Our target is EC85, a protein from the fungal Colletotrichum destructivum species complex. The site we are looking at combines a hydrophobic stretch near its N-terminus with a more polar surface of helices and loops.

Here is the target sequence, which may be a single domain: MKISFPAALALAASVSAQELLSCKIQSQGNKVFVTDPALCSAARGRQVAGQGCVGNGLQRSDYAQACGERGDSSGNKGEVIPAGTC

And here is our starting minibinder, 71 residues long: SEKKREKRRLKIIEFFAENIEEMLKQGYSKEQLAKAAEEMIDYIKSLPDNLDSTSKTMISMLEKVLEKLKQ

Predicted structure:
Amino acid sequence: MKISFPAALALAASVSAQELLSCKIQSQGNKVFVTDPALCSAARGRQVAGQGCVGNGLQRSDYAQACGERGDSSGNKGEVIPAGTC
Amino acid sequence: SEKKREKRRLKIIEFFAENIEEMLKQGYSKEQLAKAAEEMIDYIKSLPDNLDSTSKTMISMLEKVLEKLKQ
């Protein structure tokens, strides 16, 4: 079962460790990573190169919303990609 | 926007509190869930508007979860 809030909650309970997140905009044949520090600032996370390090499900949700507000001229939107631990 | 983020935070916390017993049945330990609640409280307290009524409600809900987990 895939529900955005329950999935985020389950991940929050399992993510006591710091989680590294990327923001990707996928278009036909191309992908672009959003490296703007504002994504991390929106979640009060730590900027690690072009990625954000967050410590709980609320921070993850804030990062994900900031990422989803990013897009290209074709209407493709940012999607959060987990990138390991930090 | 910050108000949209606040609404999602509240919904995440409501869902967490309403489903704590189901999460225990699914195999999450009391320690994992308590740590998650504590970290969420700490995050809310770090926000600029942490004293508003919504933030107080979220913290109260999480503190009640912590009490349940100590039983």

At the outset, the binder's first two helices gather around the target's Leu58, with the target's charged Arg44 and Asp62 nearby. All structures are computed, and each replacement's effect is inferred from the modelled interface rather than measured. Every trial builds on, and is compared with, the best design so far, which we call the reference.

## Trial 1: R9Y

We begin in helix 1, where the binder's Arg9 lies against the target's Leu58 and forms a salt bridge with Asp62. With R9Y, predicted affinity increases, and this becomes the reference. Tyrosine touches both target residues and hydrogen-bonds to Asp62, so its ring and hydroxyl may suit this partly greasy, partly charged spot. The pose also shifts, bringing binder Arg8 to target Ser61.

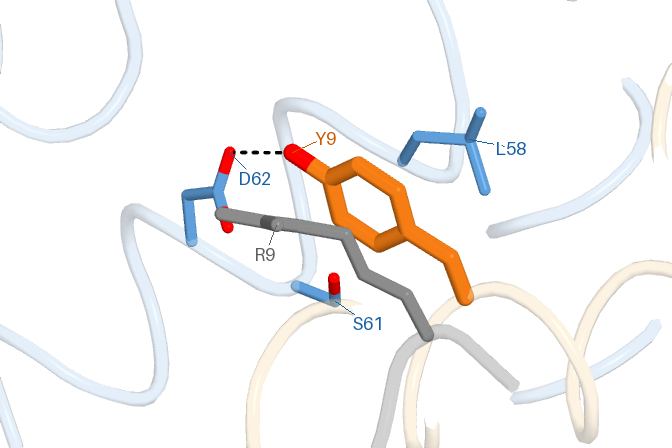
R9Y, with the old side chain in gray, the new one in orange, and target Leu58, Ser61 and Asp62 in blue. Each close-up shows one of several predicted models, with close polar atoms joined by dashes; some don't hold up in repeat predictions, and the text doesn't count them.

## Trial 2: S29T, E39S and L47R

Now three replacements come together. The binder's loop residue Ser29 has no steady contact, Glu39 in helix 2 grazes target Ser16, Gly55 and Asn56, and loop residue Leu47 rests on target Arg44. Predicted affinity increases, and we carry all three forward.

Thr29 still makes no steady contact, but Ser39 hydrogen-bonds to the target's Asn56 and Gly55 backbone. Arg47 forms a salt bridge with target Asp62, though close to the like-charged Arg44. These polar links may explain the gain, but we cannot credit any single replacement.

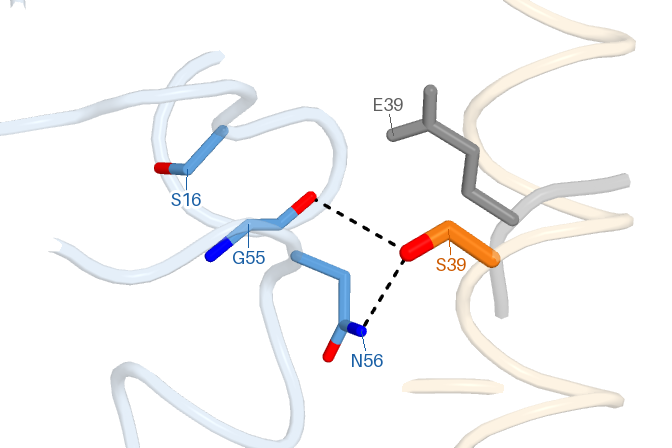
E39S beside target Ser16, Gly55 and Asn56.

## Trial 3: N19D

The binder's Asn19, in helix 1, touches target Leu11. Make it aspartate, and predicted affinity decreases sharply, so Asn19 stays. The binder can no longer be placed reliably; a plausible cause is the cost of putting a charge against a hydrophobic surface.

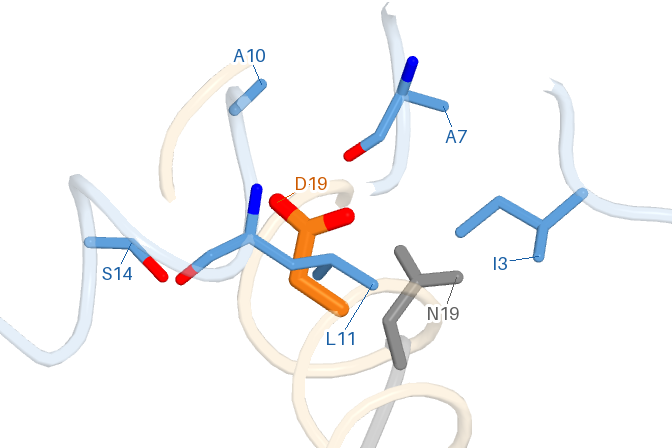
N19D laid onto the earlier pose, with target Ala10, Leu11 and Ser14.

## Trial 4: E22D

Farther along helix 1, E22D shortens a glutamate that only brushes target Ile3. Predicted affinity holds about level, and the reference stands. Aspartate finds no steady partner, but there seems little here to lose.

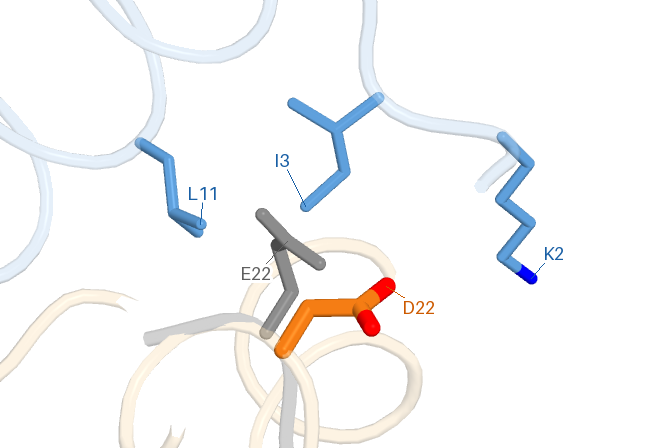
E22D near target Lys2, Ile3 and Leu11.

## Trial 5: E22Q

What if that same glutamate beside target Ile3 loses its charge instead? Predicted affinity hardly moves, and we keep Glu22. Glutamine makes no lasting contact either, suggesting that neither length nor charge matters much here.

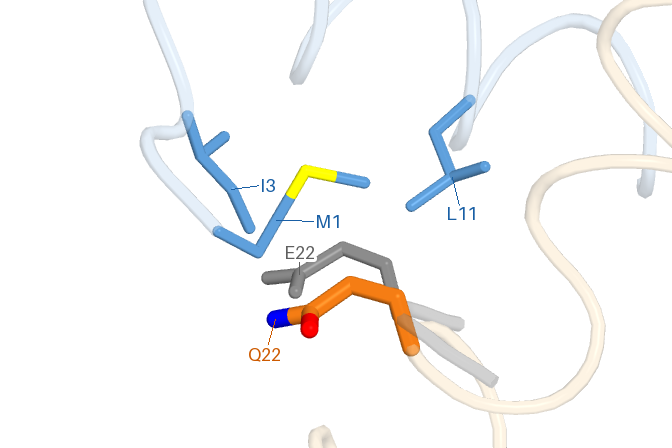
E22Q near target Met1, Ile3 and Leu11.

## Trial 6: F15W

Phe15, in the binder's helix 1, leans on target Ala7 and Leu11. Enlarging it to tryptophan leaves predicted affinity about the same, so Phe15 remains. The bigger ring meets target Ala10, apparently trading one hydrophobic contact for another.

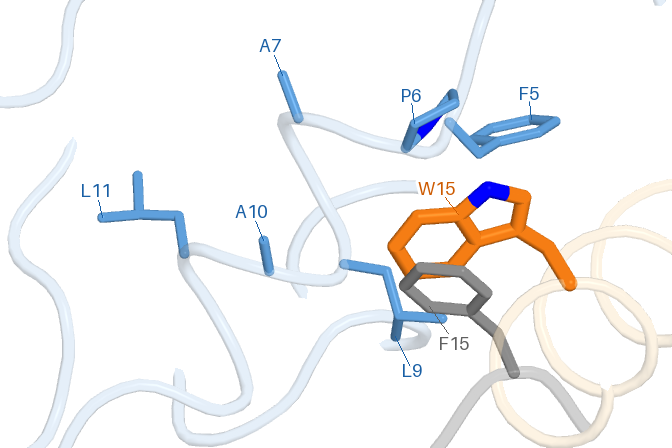
F15W among target Ala7, Ala10 and Leu11.

## Trial 7: Y28F

Next we remove the hydroxyl from Tyr28, a binder loop residue touching target Val15. There is no appreciable change in predicted affinity, and the reference stays. Phenylalanine keeps that contact and reaches target Ala12, so the hydroxyl looks dispensable.

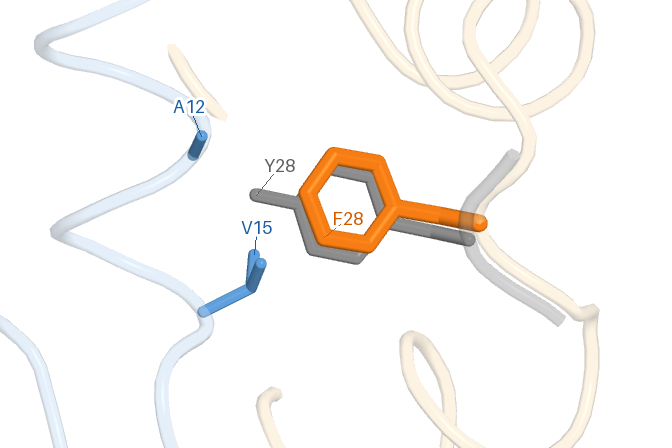
Y28F with target Ala12 and Val15.

## Trial 8: I13V

Back in helix 1, the binder's Ile13 sits against target Leu58. Trimming it to valine has little effect on predicted affinity, and we retain isoleucine. Valine scarcely reaches Leu58, but the other binder residues around that leucine may suffice.

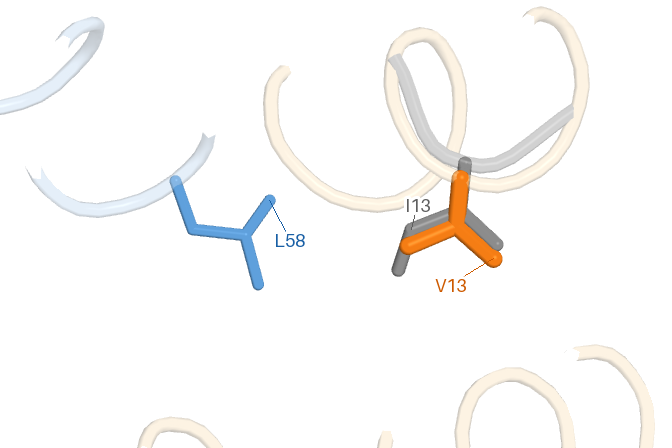
I13V next to target Leu58.

## Trial 9: Y9M

Methionine now replaces the binder's Tyr9, which contacts target Leu58 and hydrogen-bonds to Asp62. We see a large decrease in predicted affinity, so tyrosine stays. No dependable pose emerges. Both arginine and tyrosine can offer Asp62 a polar partner, and methionine's inability to do so may be the trouble.

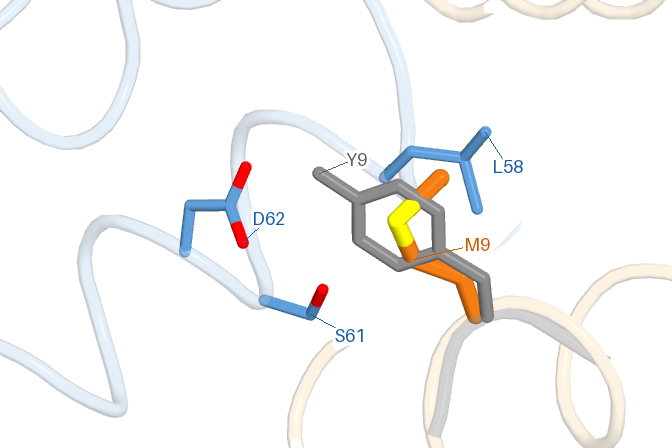
Y9M laid onto the earlier pose, with target Leu58, Ser61 and Asp62.

## Trial 10: I13V, F15E and Y28F

This trial changes the binder's Ile13, which touches target Leu58; Phe15, against target Ala7 and Leu11; and Tyr28, against target Val15. Predicted affinity is essentially unchanged, and none is carried forward.

Val13 and Glu15 only skim target Leu58 and Ala7, respectively, while Phe28 meets target Leu9 and Ala12. Perhaps the ring at position 15 contributes little, though the combination could hide offsetting effects.

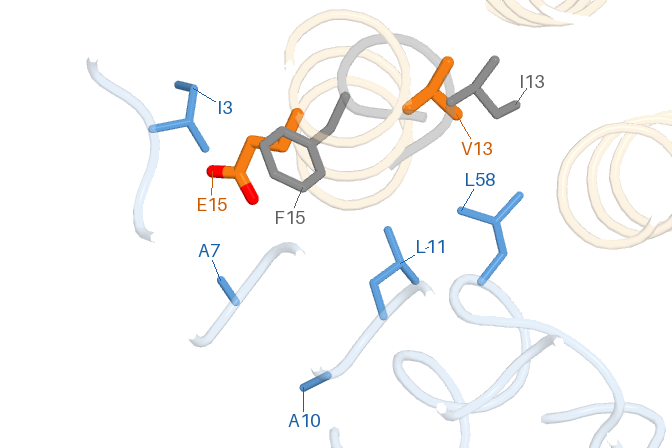
F15E and I13V with target Ala7, Leu11 and Leu58.

## Trial 11: S46N

Ser46, in the binder's helix 2, hydrogen-bonds through its backbone to target Arg44. Asparagine gives much the same predicted affinity, leaving the reference in place. The bond survives, presumably because it does not depend on the side chain.

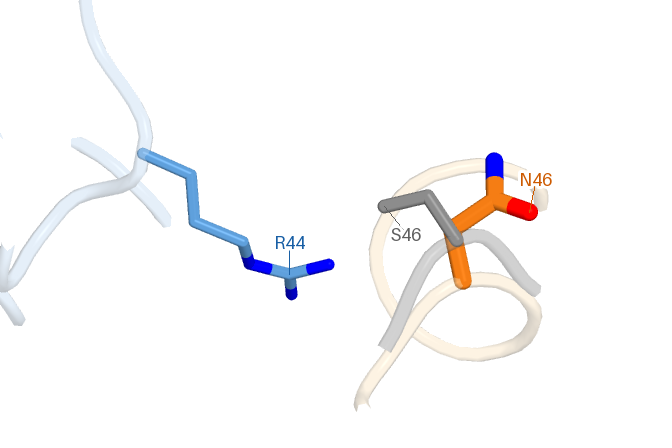
S46N beside target Arg44.

## Trial 12: R47Y

The binder's Arg47 pairs with target Asp62 while sitting near the positive Arg44. With tyrosine there, predicted affinity stays roughly level, and we keep arginine. Tyrosine rests against Arg44 and hydrogen-bonds to Asp62, so relief from repulsion may balance the lost salt bridge.

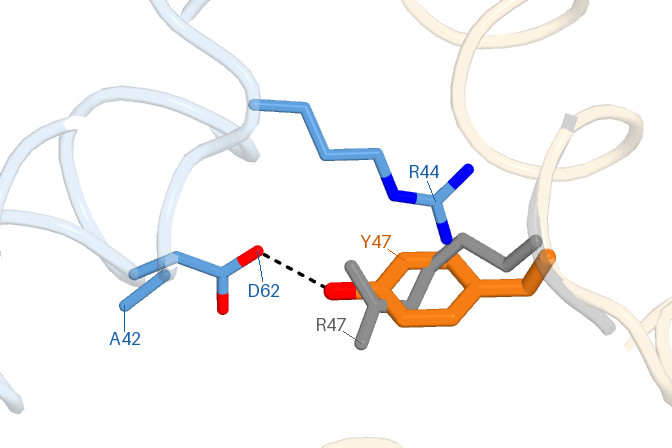
R47Y with target Ala42, Arg44 and Asp62.

## Trial 13: I12V

Ile12 is another helix 1 residue touching target Leu58, and here it shrinks to valine. Predicted affinity increases, giving us a new reference. Valine contacts target Gly57 as well as Leu58, while binder Arg8 gains contact with target Gln65, and binder Gln26 with target Ile3. The smaller side chain may let the helix settle more snugly.

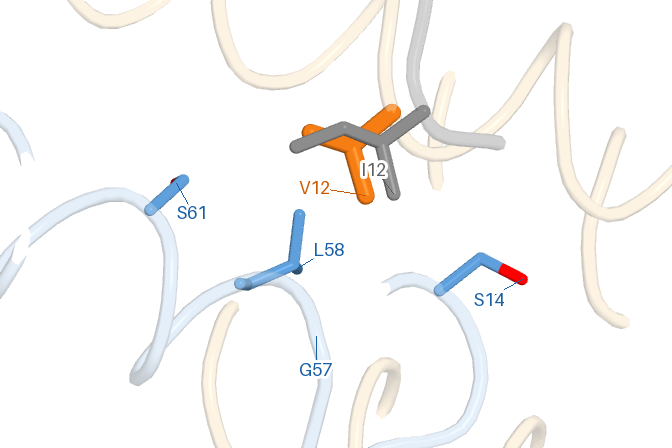
I12V among target Ser14, Gly57, Leu58 and Ser61.

## Trial 14: R8K

The binder's Arg8, in helix 1, hydrogen-bonds to target Ser61, forms a salt bridge with Asp62 and touches Gln65. On switching to lysine, predicted affinity decreases, so arginine remains. Lysine merely grazes Ser61 and Gln65. Positive charge alone seems insufficient without arginine's broad, hydrogen-bonding guanidinium group.

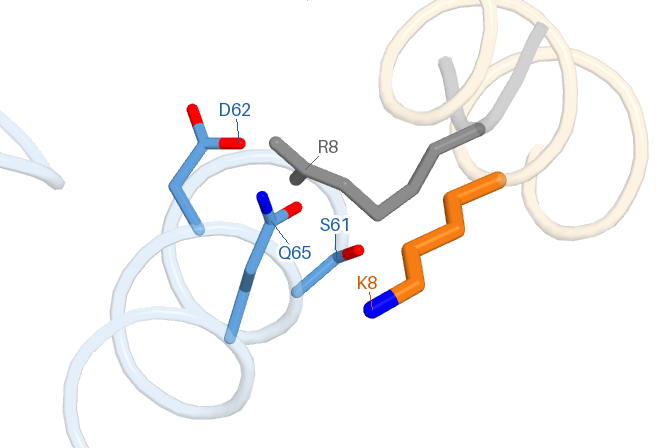
R8K facing target Ser61, Asp62 and Gln65.

## Trial 15: N19Y

We return to the binder's Asn19, against target Leu11, and try tyrosine. Predicted affinity decreases steeply, and the replacement is dropped. The pose shifts, Tyr19 makes only glancing contact with target Ala8 and Leu58, and binder Ile13 loses Leu58. The ring is probably too bulky for the original arrangement.

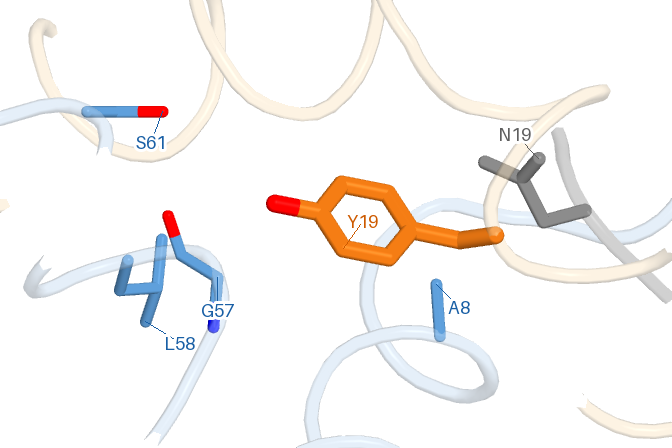
N19Y, with the old binder laid onto the new pose, near target Ala8, Gly57, Leu58 and Ser61.

## Trial 16: I44Y

In helix 2, tyrosine replaces the binder's Ile44, which lies against target Leu58. The result is a decrease in predicted affinity, and Ile44 stays. Tyrosine hardly meets Leu58, and binder Ser39 loses its backbone hydrogen bond to target Asn56, suggesting that the larger ring disturbs how this helix sits.

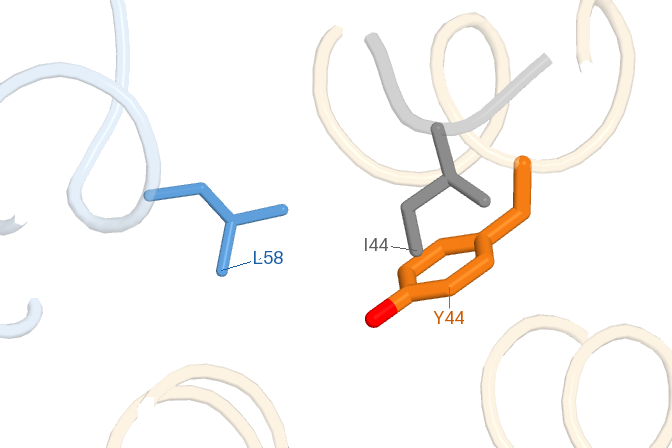
I44Y beside target Leu58.

## What the predictions favor

The best design overall comes from trial 13 and carries R9Y, I12V, S29T, E39S and L47R. Its predicted affinity is far above that of the start, and its interface is modelled with confidence.

Here is its sequence: SEKKREKRYLKVIEFFAENIEEMLKQGYTKEQLAKAAESMIDYIKSRPDNLDSTSKTMISMLEKVLEKLKQ

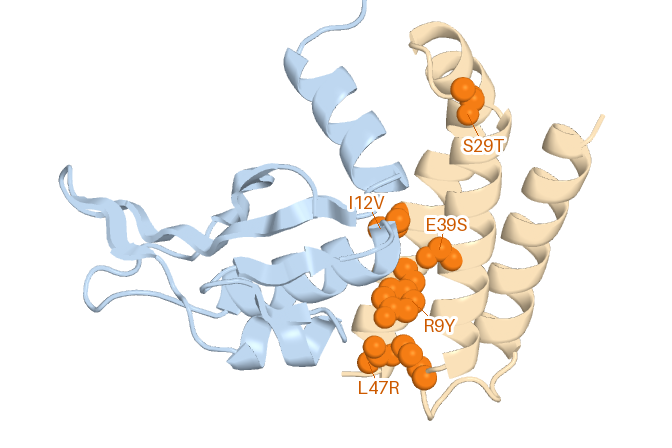
The whole final complex, target pale blue and binder pale orange, with side chains that differ from the start as orange spheres.

So what does this target want? The predictions favor hydrophobic cover for its Leu58, supplied by the binder's Tyr9, Val12, Ile13, Met40, Tyr43 and Ile44, with valine preferred over isoleucine at position 12. They also favor polar partners for its Ser61 and Asp62, especially arginine at binder position 8 and tyrosine at 9. At 47, either arginine or tyrosine serves. Binder Ser39 bonds to the target's Gly55–Asn56 loop, although its separate contribution is untested.

Along the target's N-terminal stretch, binder positions 15, 22 and 28 tolerate the replacements tried, whereas 19 favors the compact, neutral asparagine. The changes to avoid, by these predictions, are a negative charge or large ring at 19, methionine at 9, lysine at 8 and a bulky tyrosine at 44.